# Substitutions in a minibinder against the tail assembly chaperone

Target, the tail assembly chaperone: MSNGEPPAHLGGPWAAPHLPLYLARRQSKGLPPMSTILNLDNIREEADREFGAPVPIQIDKDTVVHLRNATRLRKDVRKDVLKQLDIIKAVNDKSSDDTTEADVDKLTNAVFKILSLAAGRDSKTLLDAIDEDVAVATKILNHWLEETQVGEASSSED

Starting minibinder: SWREYLAESQKANIKLMLIRMRRAAESEEELELIRRLQREAEFYFENPDVPFPDDFPVSDRNEPPFESIRDTVREYRRTKRA

A model of the two together, with the target as the first chain:
Amino acid sequence: MSNGEPPAHLGGPWAAPHLPLYLARRQSKGLPPMSTILNLDNIREEADREFGAPVPIQIDKDTVVHLRNATRLRKDVRKDVLKQLDIIKAVNDKSSDDTTEADVDKLTNAVFKILSLAAGRDSKTLLDAIDEDVAVATKILNHWLEETQVGEASSSED
Amino acid sequence: SWREYLAESQKANIKLMLIRMRRAAESEEELELIRRLQREAEFYFENPDVPFPDDFPVSDRNEPPFESIRDTVREYRRTKRA
């Protein structure tokens, strides 16, 4: 009495064609050979080239804070950044004679909020170093915006 | 575009600098200088094709707030022309 023999999978039409393709994909998840080991640093470098590198800000001799390139922000974070930039534009559209104390606070808060959003996990370290100095904050924001537009040609399509 | 956002940030920086200068002003002469600086900065913002003079602002003032405004207006104009 010949069972549904294990070798029948070699000759059995019902099992072989469908199952080996699926199993081959799962088997390829085994331990990679030495030559195919993923190097995380190389992967990061490739992503940085394609999508934009982080913008480093040196706080002191031993500390560097990173601002994410705008192309690397999560969608909800990027939406919040654009909202703050729109606030800046709206205050800028007012004449300087019509700019109130509340408008100054809006500009200031928008600048710090953008930096906090771009710095992500580094936000506390960055903002502590700035120590509420708006002049420093605006220079950092300008630098970030300059560096973010470096990748604009590759990601500037509407 | 991100270039346009950079221009808006540069403009906001100048607005904040002018406001701080206005708050610190101690005389009507100083306030008039700041009002003239504001008007000239706004002119060069609105007219990036007009040549930017080497002696902007018109005053002889080279202390840091005036130097920073001059540099930022120059940067803004480069941003708009690019």
């Amino acid at each position: 009495m010949s069972n549904g023999e294990p070798p029948a999978h070699l000759g059995g039409p019902w099992a072989a064609p469908h199952l080996p393709l699926y199993l081959a994909r799962r088997q390829s998840k085994g331990l990679p050979p030495m030559s195919t080991i993923l190097n995380l640093d190389n992967i990061r470098e490739e992503a940085d080239r394609e999508f934009g590198a982080p913008v480093p800000i040196q706080i002191d001799k031993d500390t560097v804070v990173h601002l994410r390139n705008a192309t690397r922000l999560r969608k909800d974070v990027r939406k919040d950044v654009l909202k703050q930039l729109d606030i800046i534009k709206a205050v800028n559209d007012k004449s300087s004679d019509d700019t109130t104390e509340a408008d100054v606070d809006k500009l200031t808060n928008a600048v710090f909020k953008i930096l906090s959003l771009a710095a992500g996990r580094d936000s506390k370290t960055l903002l502590d170093a700035i120590d509420e100095d708006v002049a420093v904050a605006t220079k950092i924001l300008n630098h970030w915006l300059e560096e973010t537009q470096v990748g604009e040609a590759s990601s500037s399509e509407d | 575009s991100w270039r346009e956002y950079l221009a808006e940030s540069q403009k906001a920086n100048i607005k904040l600098m002018l406001i701080r200068m206005r708050r610190a002003a101690e005389s009507e002469e100083e306030l008039e200088l700041i009002r003239r600086l504001q008007r000239e900065a706004e002119f060069y913002f609105e007219n990036p094709d007009v040549p930017f003079p080497d002696d902007f602002p018109v005053s002889d003032r080279n202390e840091p707030p005036f130097e920073s405004i001059r540099d930022t207006v120059r940067e803004y104009r480069r941003t708009k022309r690019a």

All structures are computed models of the target with its binder, and all binding outcomes are predicted from them rather than measured.

## R3D

Binder Arg3, in the first helix, hydrogen-bonds through its backbone to target Gln149. Predicted affinity goes down with R3D, and the starting sequence remains the working design. Asp3 also bonds to Gln149, but binder Glu8 now lies near target Asp93, a possible source of repulsion.

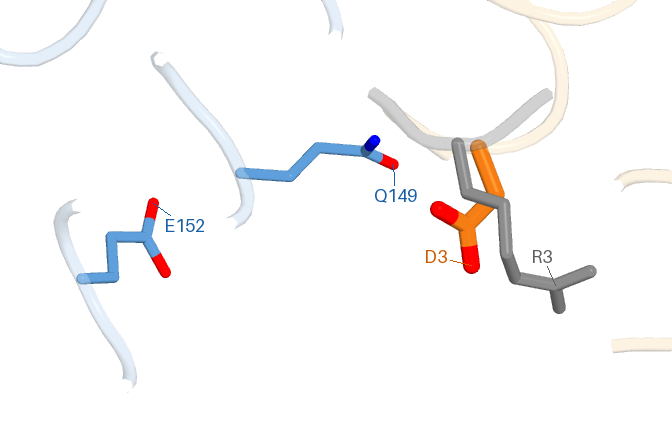
R3D beside target Gln149 and Glu152, with the old side chain gray, the new one orange and target residues blue. Each close-up shows one of several predicted models, with close polar atoms joined by dashes; the discussion ignores those that don't recur across predictions.

## K15R/L33S

Binder Lys15 hydrogen-bonds to target Thr99 and the Lys94 backbone and rests against Leu107; binder Leu33, in the second helix, has no persistent target contact. K15R/L33S is predicted to enhance affinity and becomes the working design. Arg15 bonds to target Ser96 and the backbones of Val91, Asn92 and Lys94, while Ser33 stays unengaged. Arginine's branched donor group plausibly suits these carbonyls, although neither substitution is tested alone.

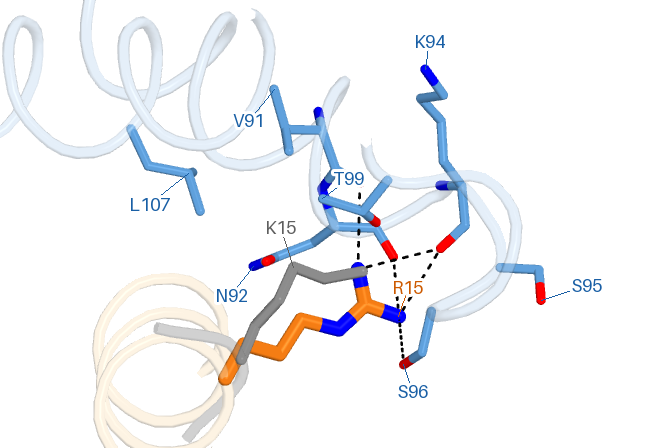
K15R with target Val91, Asn92, Lys94, Ser96 and Thr99.

## W2N/E8G

Binder Trp2 lies against target Ala70, Leu82, Leu85, Trp144, Leu145, Thr148 and Glu152, while binder Glu8 touches target Lys89 and hydrogen-bonds to Asn92. With W2N/E8G, computed affinity decreases relative to the working design. Asn2 bonds to the target backbone at Leu145 and Val150, and Gly8 keeps only a backbone bond to Asn92. Vacating a largely hydrophobic pocket is a likely cost, and glycine may also loosen the helix.

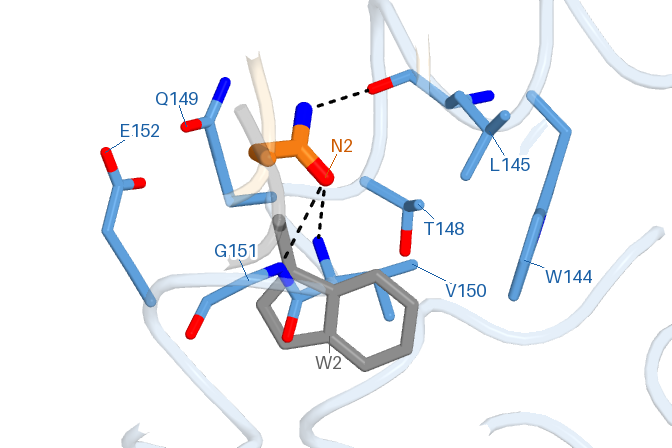
W2N with target Trp144, Leu145, Thr148, Gln149 and Val150.

## N13E

Binder Asn13 touches and hydrogen-bonds to target Thr138. In the N13E candidate, predicted recognition of the target is better, and the substitution is carried forward. Glu13 stays against Thr138, forms a salt bridge with target Lys139 and bonds to Asn142; binder Ser68 also bonds to Lys139. Pairing an acid with this lysine probably underlies the gain.

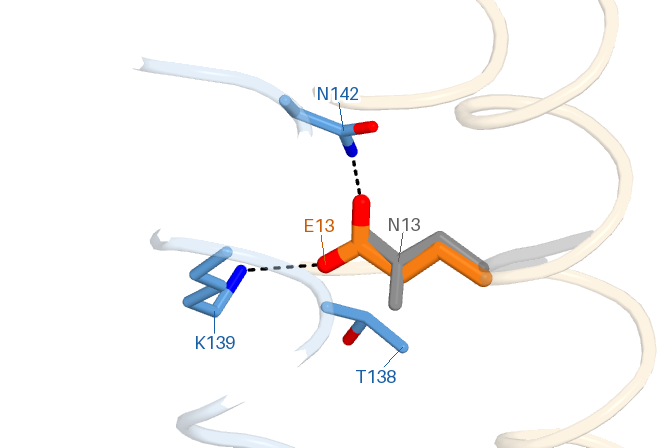
N13E with target Thr138, Lys139 and Asn142.

## S9A

Binder Ser9 contacts target Leu141 and hydrogen-bonds to Asn142. When S9A is introduced, the modeled complex is about as tight as before, and the working design keeps serine. Ala9 retains the Leu141 contact without the hydrogen bond, suggesting that the hydroxyl contributes little.

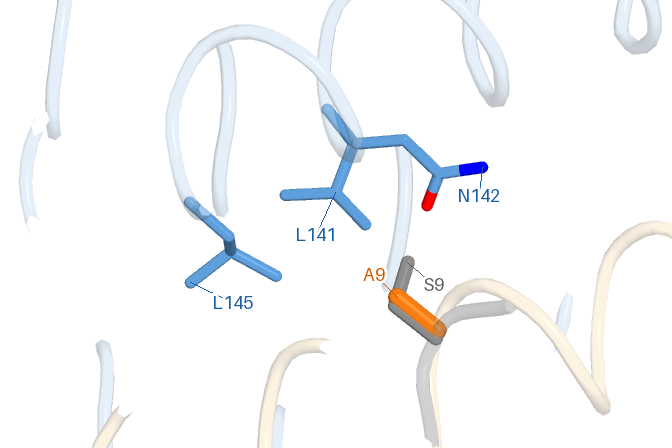
S9A with target Leu141, Asn142 and Leu145.

## A12L

Binder Ala12 sits against target Leu107. A12L registers a drop in predicted affinity and is set aside. Leu12 reaches target Ile88 as well, but binder Leu16 loses Leu107 and binder Ser68 loses its bond to target Lys139. The added bulk may displace its neighbors from a site that alanine already fills adequately.

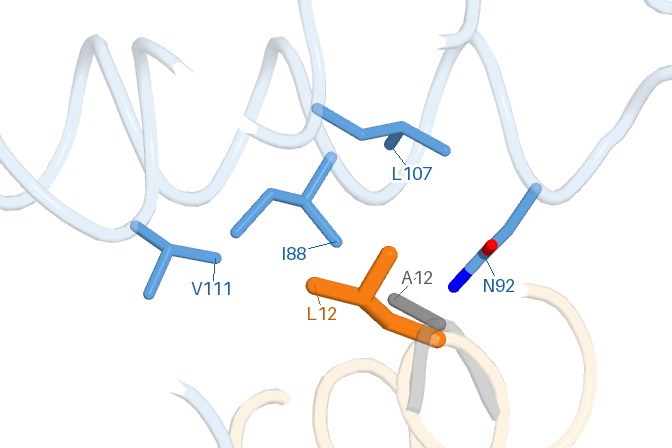
A12L with target Ile88, Asn92, Leu107 and Val111.

## L6K/E8R

Binder Leu6 lies against target Asn142, Leu145 and Glu146, and binder Glu8 engages target Lys89 and Asn92. L6K/E8R is predicted to lower affinity. Lys6 and Arg8 form salt bridges with target Glu146 and Asp86, respectively. However, binder Trp2 loses target Leu82 and Leu85, and binder Tyr5 loses its bond to Asp86. The new charge pairs apparently fail to compensate for the disturbed aromatic contacts.

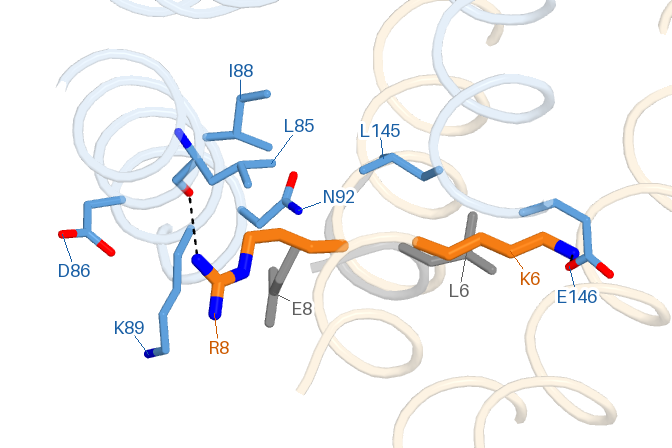
L6K/E8R with target Leu85, Asp86, Lys89, Leu145 and Glu146.

## I19A

Binder Ile19 only grazes target Thr99 and Val104. With I19A, computed affinity roughly matches that of the working design, which stays unchanged. The binder shifts on the target, Ala19 settles against Val104, and binder Arg20 gains a salt bridge with target Asp133. The larger side chain seems dispensable, though the rearrangement could mask a cost.

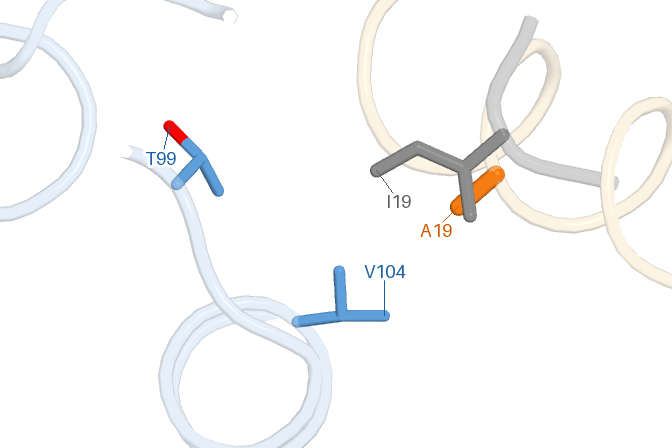
I19A with target Thr99 and Val104.

## Q10Y

Binder Gln10 makes marginal contact with target Asn142. In the Q10Y candidate, predicted recognition is essentially unchanged, and glutamine is retained. Tyr10 lies against target Asn142 and Glu146 and hydrogen-bonds to the latter, while binder Leu6 trades Asn142 for target Gln149. The ring may redistribute contacts more than it strengthens the interface.

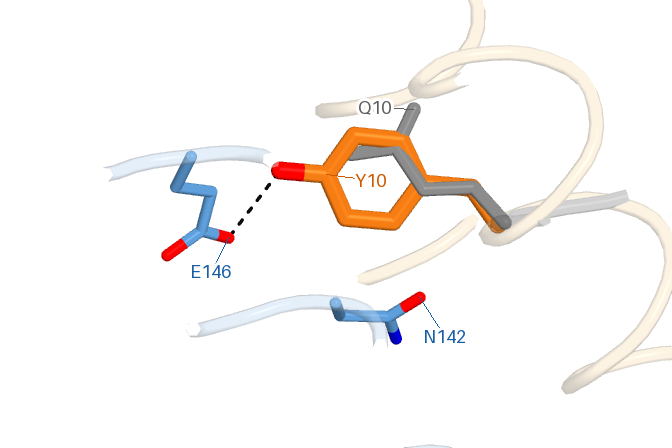
Q10Y with target Asn142 and Glu146.

## S9E/R15Q

Binder Ser9 contacts target Leu141 and Asn142, while binder Arg15 bonds to target Thr99 and the backbones of Val91, Asn92, Lys94 and Ser95. When S9E/R15Q is introduced, the complex is predicted to be far weaker. Gln15 only brushes that segment. Glu9 keeps a bond to Asn142, but binder Leu6 and Glu13 lose their interactions with it. Both the lost arginine network and crowding around Asn142 may contribute.

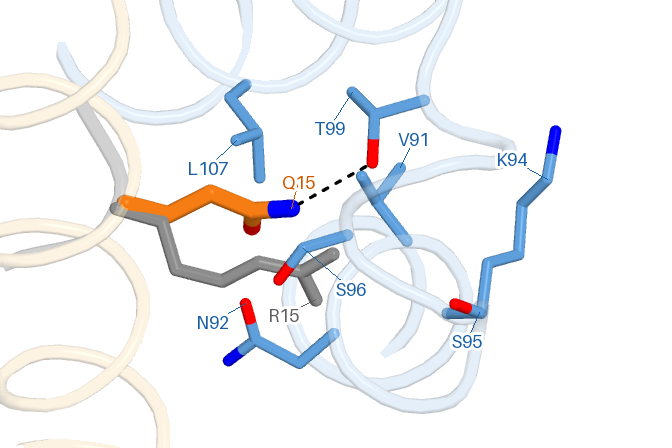
R15Q with target Val91, Asn92, Lys94, Ser95, Ser96 and Thr99.

## L16N/S68D

Binder Leu16 contacts target Leu107, and Ser68, in the binder's third helix, hydrogen-bonds to target Lys139. Predicted affinity falls for L16N/S68D, so neither substitution is kept. Asp68 forms a salt bridge with Lys139, but Asn16 merely skims target Val104. Losing the hydrophobic contact may outweigh the new charge pair.

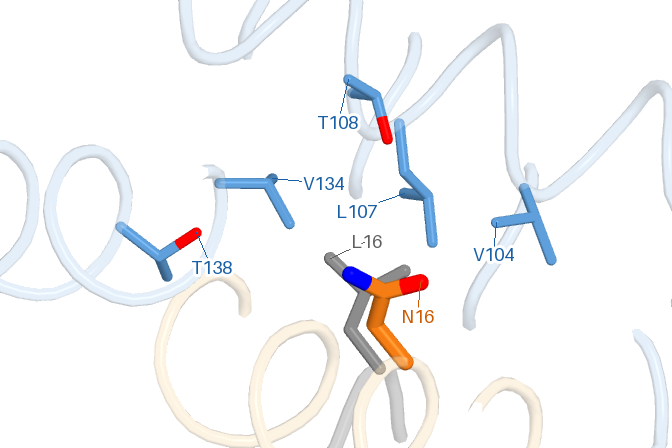
L16N with target Val104, Leu107, Thr108, Val134 and Thr138.

## E8S/E42K

Binder Glu8 engages target Lys89 and Asn92, and Glu42, in the binder's second helix, hydrogen-bonds to target Ser96. The prediction classes E8S/E42K as affinity-lowering. Ser8 preserves the partners of Glu8, whereas Lys42 loses Ser96 and scarcely reaches target Asp97. The binder shifts, separating its Trp2 from target Leu82 and its Arg15 from the target Lys94 backbone. Either substitution could drive this apparently costly movement.

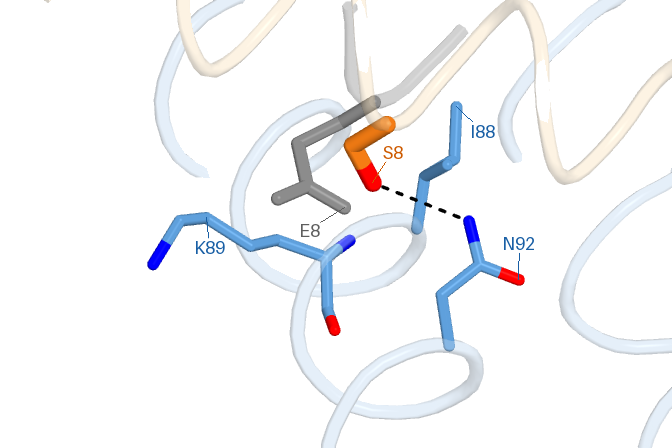
E8S with target Ile88, Lys89 and Asn92.

## P65L

Binder Pro65, in the third helix, makes no lasting contact with the target. With P65L, computed affinity increases, and the candidate becomes the working design. Leu65 is likewise unengaged, although binder Glu42 now rests against target Ser96. Direct contacts do not explain the gain; an effect on the binder's own fold is possible.

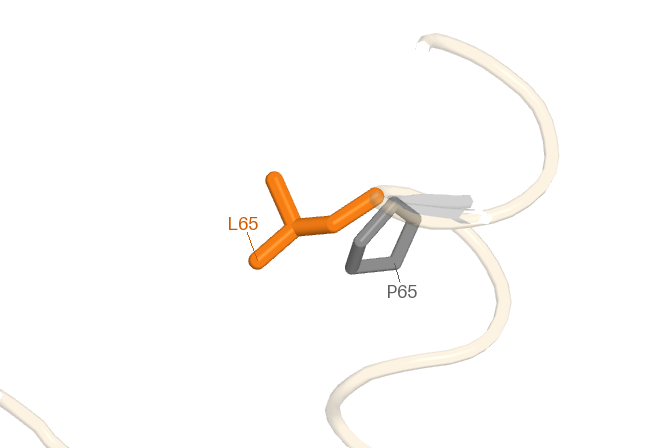
P65L, with no target residue near enough to be drawn.

## K11Y/R15W

Binder Lys11 touches target Asn92 and bonds to its backbone, while binder Arg15 bonds to the backbones of target Asn92 and Lys94. In the K11Y/R15W candidate, predicted recognition is far poorer. The binder cannot be placed reliably, so its new contacts are unknown. Bulky rings presumably substitute poorly for flexible, basic hydrogen-bond donors here.

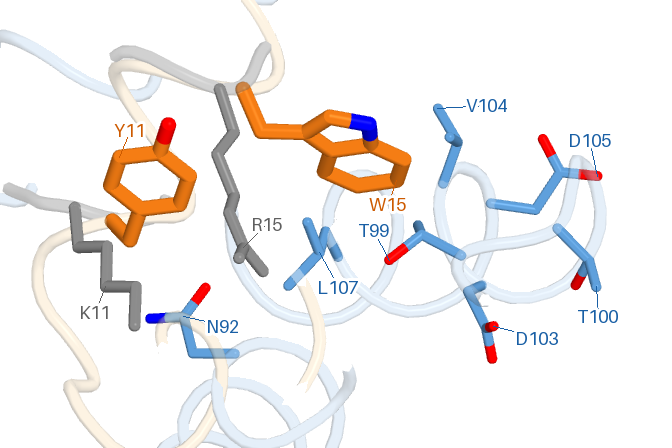
K11Y/R15W laid onto the working design's pose, near target Asn92, Thr99, Val104 and Leu107.

## K11R

This candidate changes only binder Lys11, the partner of target Asn92. When K11R is introduced, modeled binding is about the same, and lysine stays. Arg11 reproduces both the packing and the bond to the Asn92 backbone, suggesting that either long, basic side chain serves.

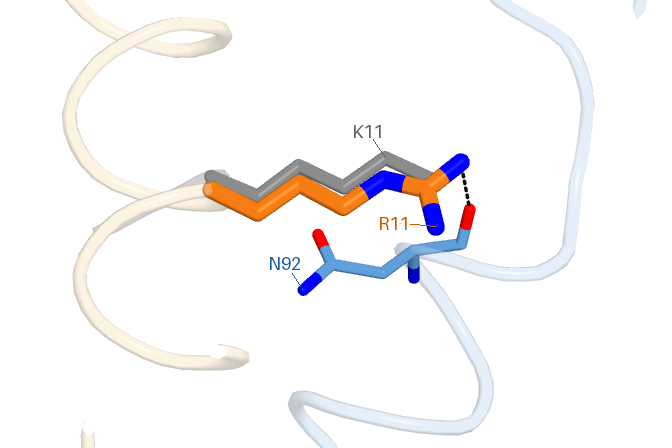
K11R with target Asn92.

## L6A

Binder Leu6 nestles among target Asn142, Leu145 and Glu146. Predicted affinity drops sharply with L6A, which is discarded. Ala6 makes only glancing contact with target Leu145 and Gln149. Because this substitution is made alone, it points to leucine's nonpolar bulk as a major support of the interface, one that new contacts by binder Trp2 and Tyr5 do not replace.

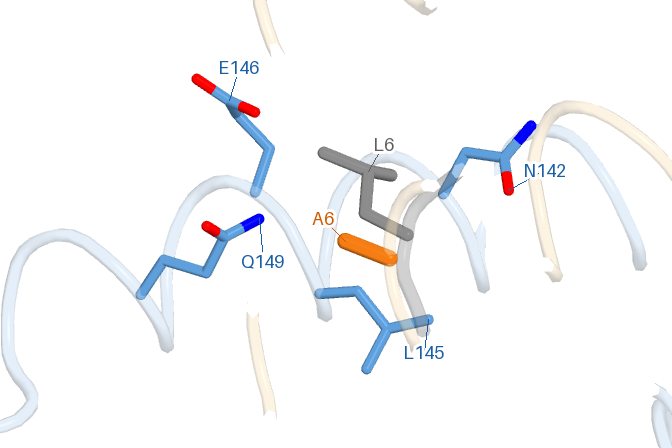
L6A with target Asn142, Leu145, Glu146 and Gln149.

## R3E/Q38E

Binder Arg3 now only brushes target Gln149, and Gln38, in the binder's second helix, has no stable target partner. R3E/Q38E is predicted to be affinity-enhancing and is adopted. Glu3 and Glu38 just graze target Gln149 and Ser96, respectively. Elsewhere, binder Tyr5 gains target Lys89, binder Leu16 gains target Val134, and binder Arg15 exchanges target Asn92 for Thr99. The effect seems indirect, and since R3D fares worse in the starting design, negative charge at position 3 is not a sufficient explanation.

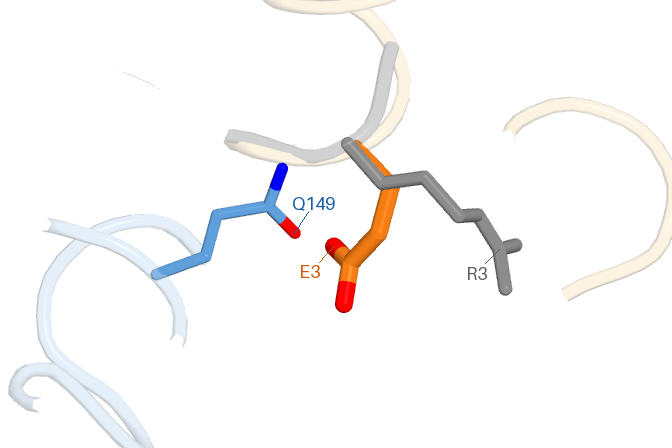
R3E with target Gln149.

## K15R/L33S/N13E/P65L/R3E/Q38E combined

The best design overall carries these substitutions and has the sequence: SWEEYLAESQKAEIRLMLIRMRRAAESEEELESIRRLEREAEFYFENPDVPFPDDFPVSDRNEPLFESIRDTVREYRRTKRA

It is predicted to bind far better than the starting design, and its interface is modeled with confidence.

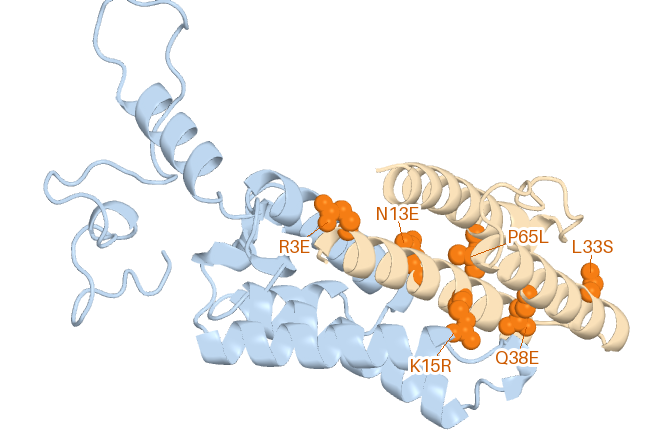
The final complex, with the target pale blue, the binder pale orange and side chains that differ from the start as orange spheres.

The predictions favor a binder whose first helix carries most of the interface. At its start, they favor a large aromatic at position 2 against target Leu82, Leu85, Trp144 and Leu145, supported by binder Tyr5, and a bulky aliphatic residue at position 6. Farther along, they favor a small residue at 12, a hydrophobic one at 16 against target Leu107, and an acid at 13 opposite target Lys139.

Along target Val91 to Thr99, the preference is for flexible hydrogen-bond donors: arginine at binder position 15 and lysine or arginine at 11. Binder Glu8 and Glu42 add bonds to target Asn92 and Ser96, and binder Arg20 and Arg23 pair with target Asp133 and Glu101. The evidence for binder positions 2, 8, 15, 16 and 42 comes from paired substitutions, and positions 5, 20 and 23 are never varied.

Binder positions 9, 10 and 19 tolerate the single substitutions tried. The predictions disfavor shrinking Leu6, enlarging Ala12, placing aromatics at both 11 and 15, and gaining salt bridges at the expense of hydrophobic packing.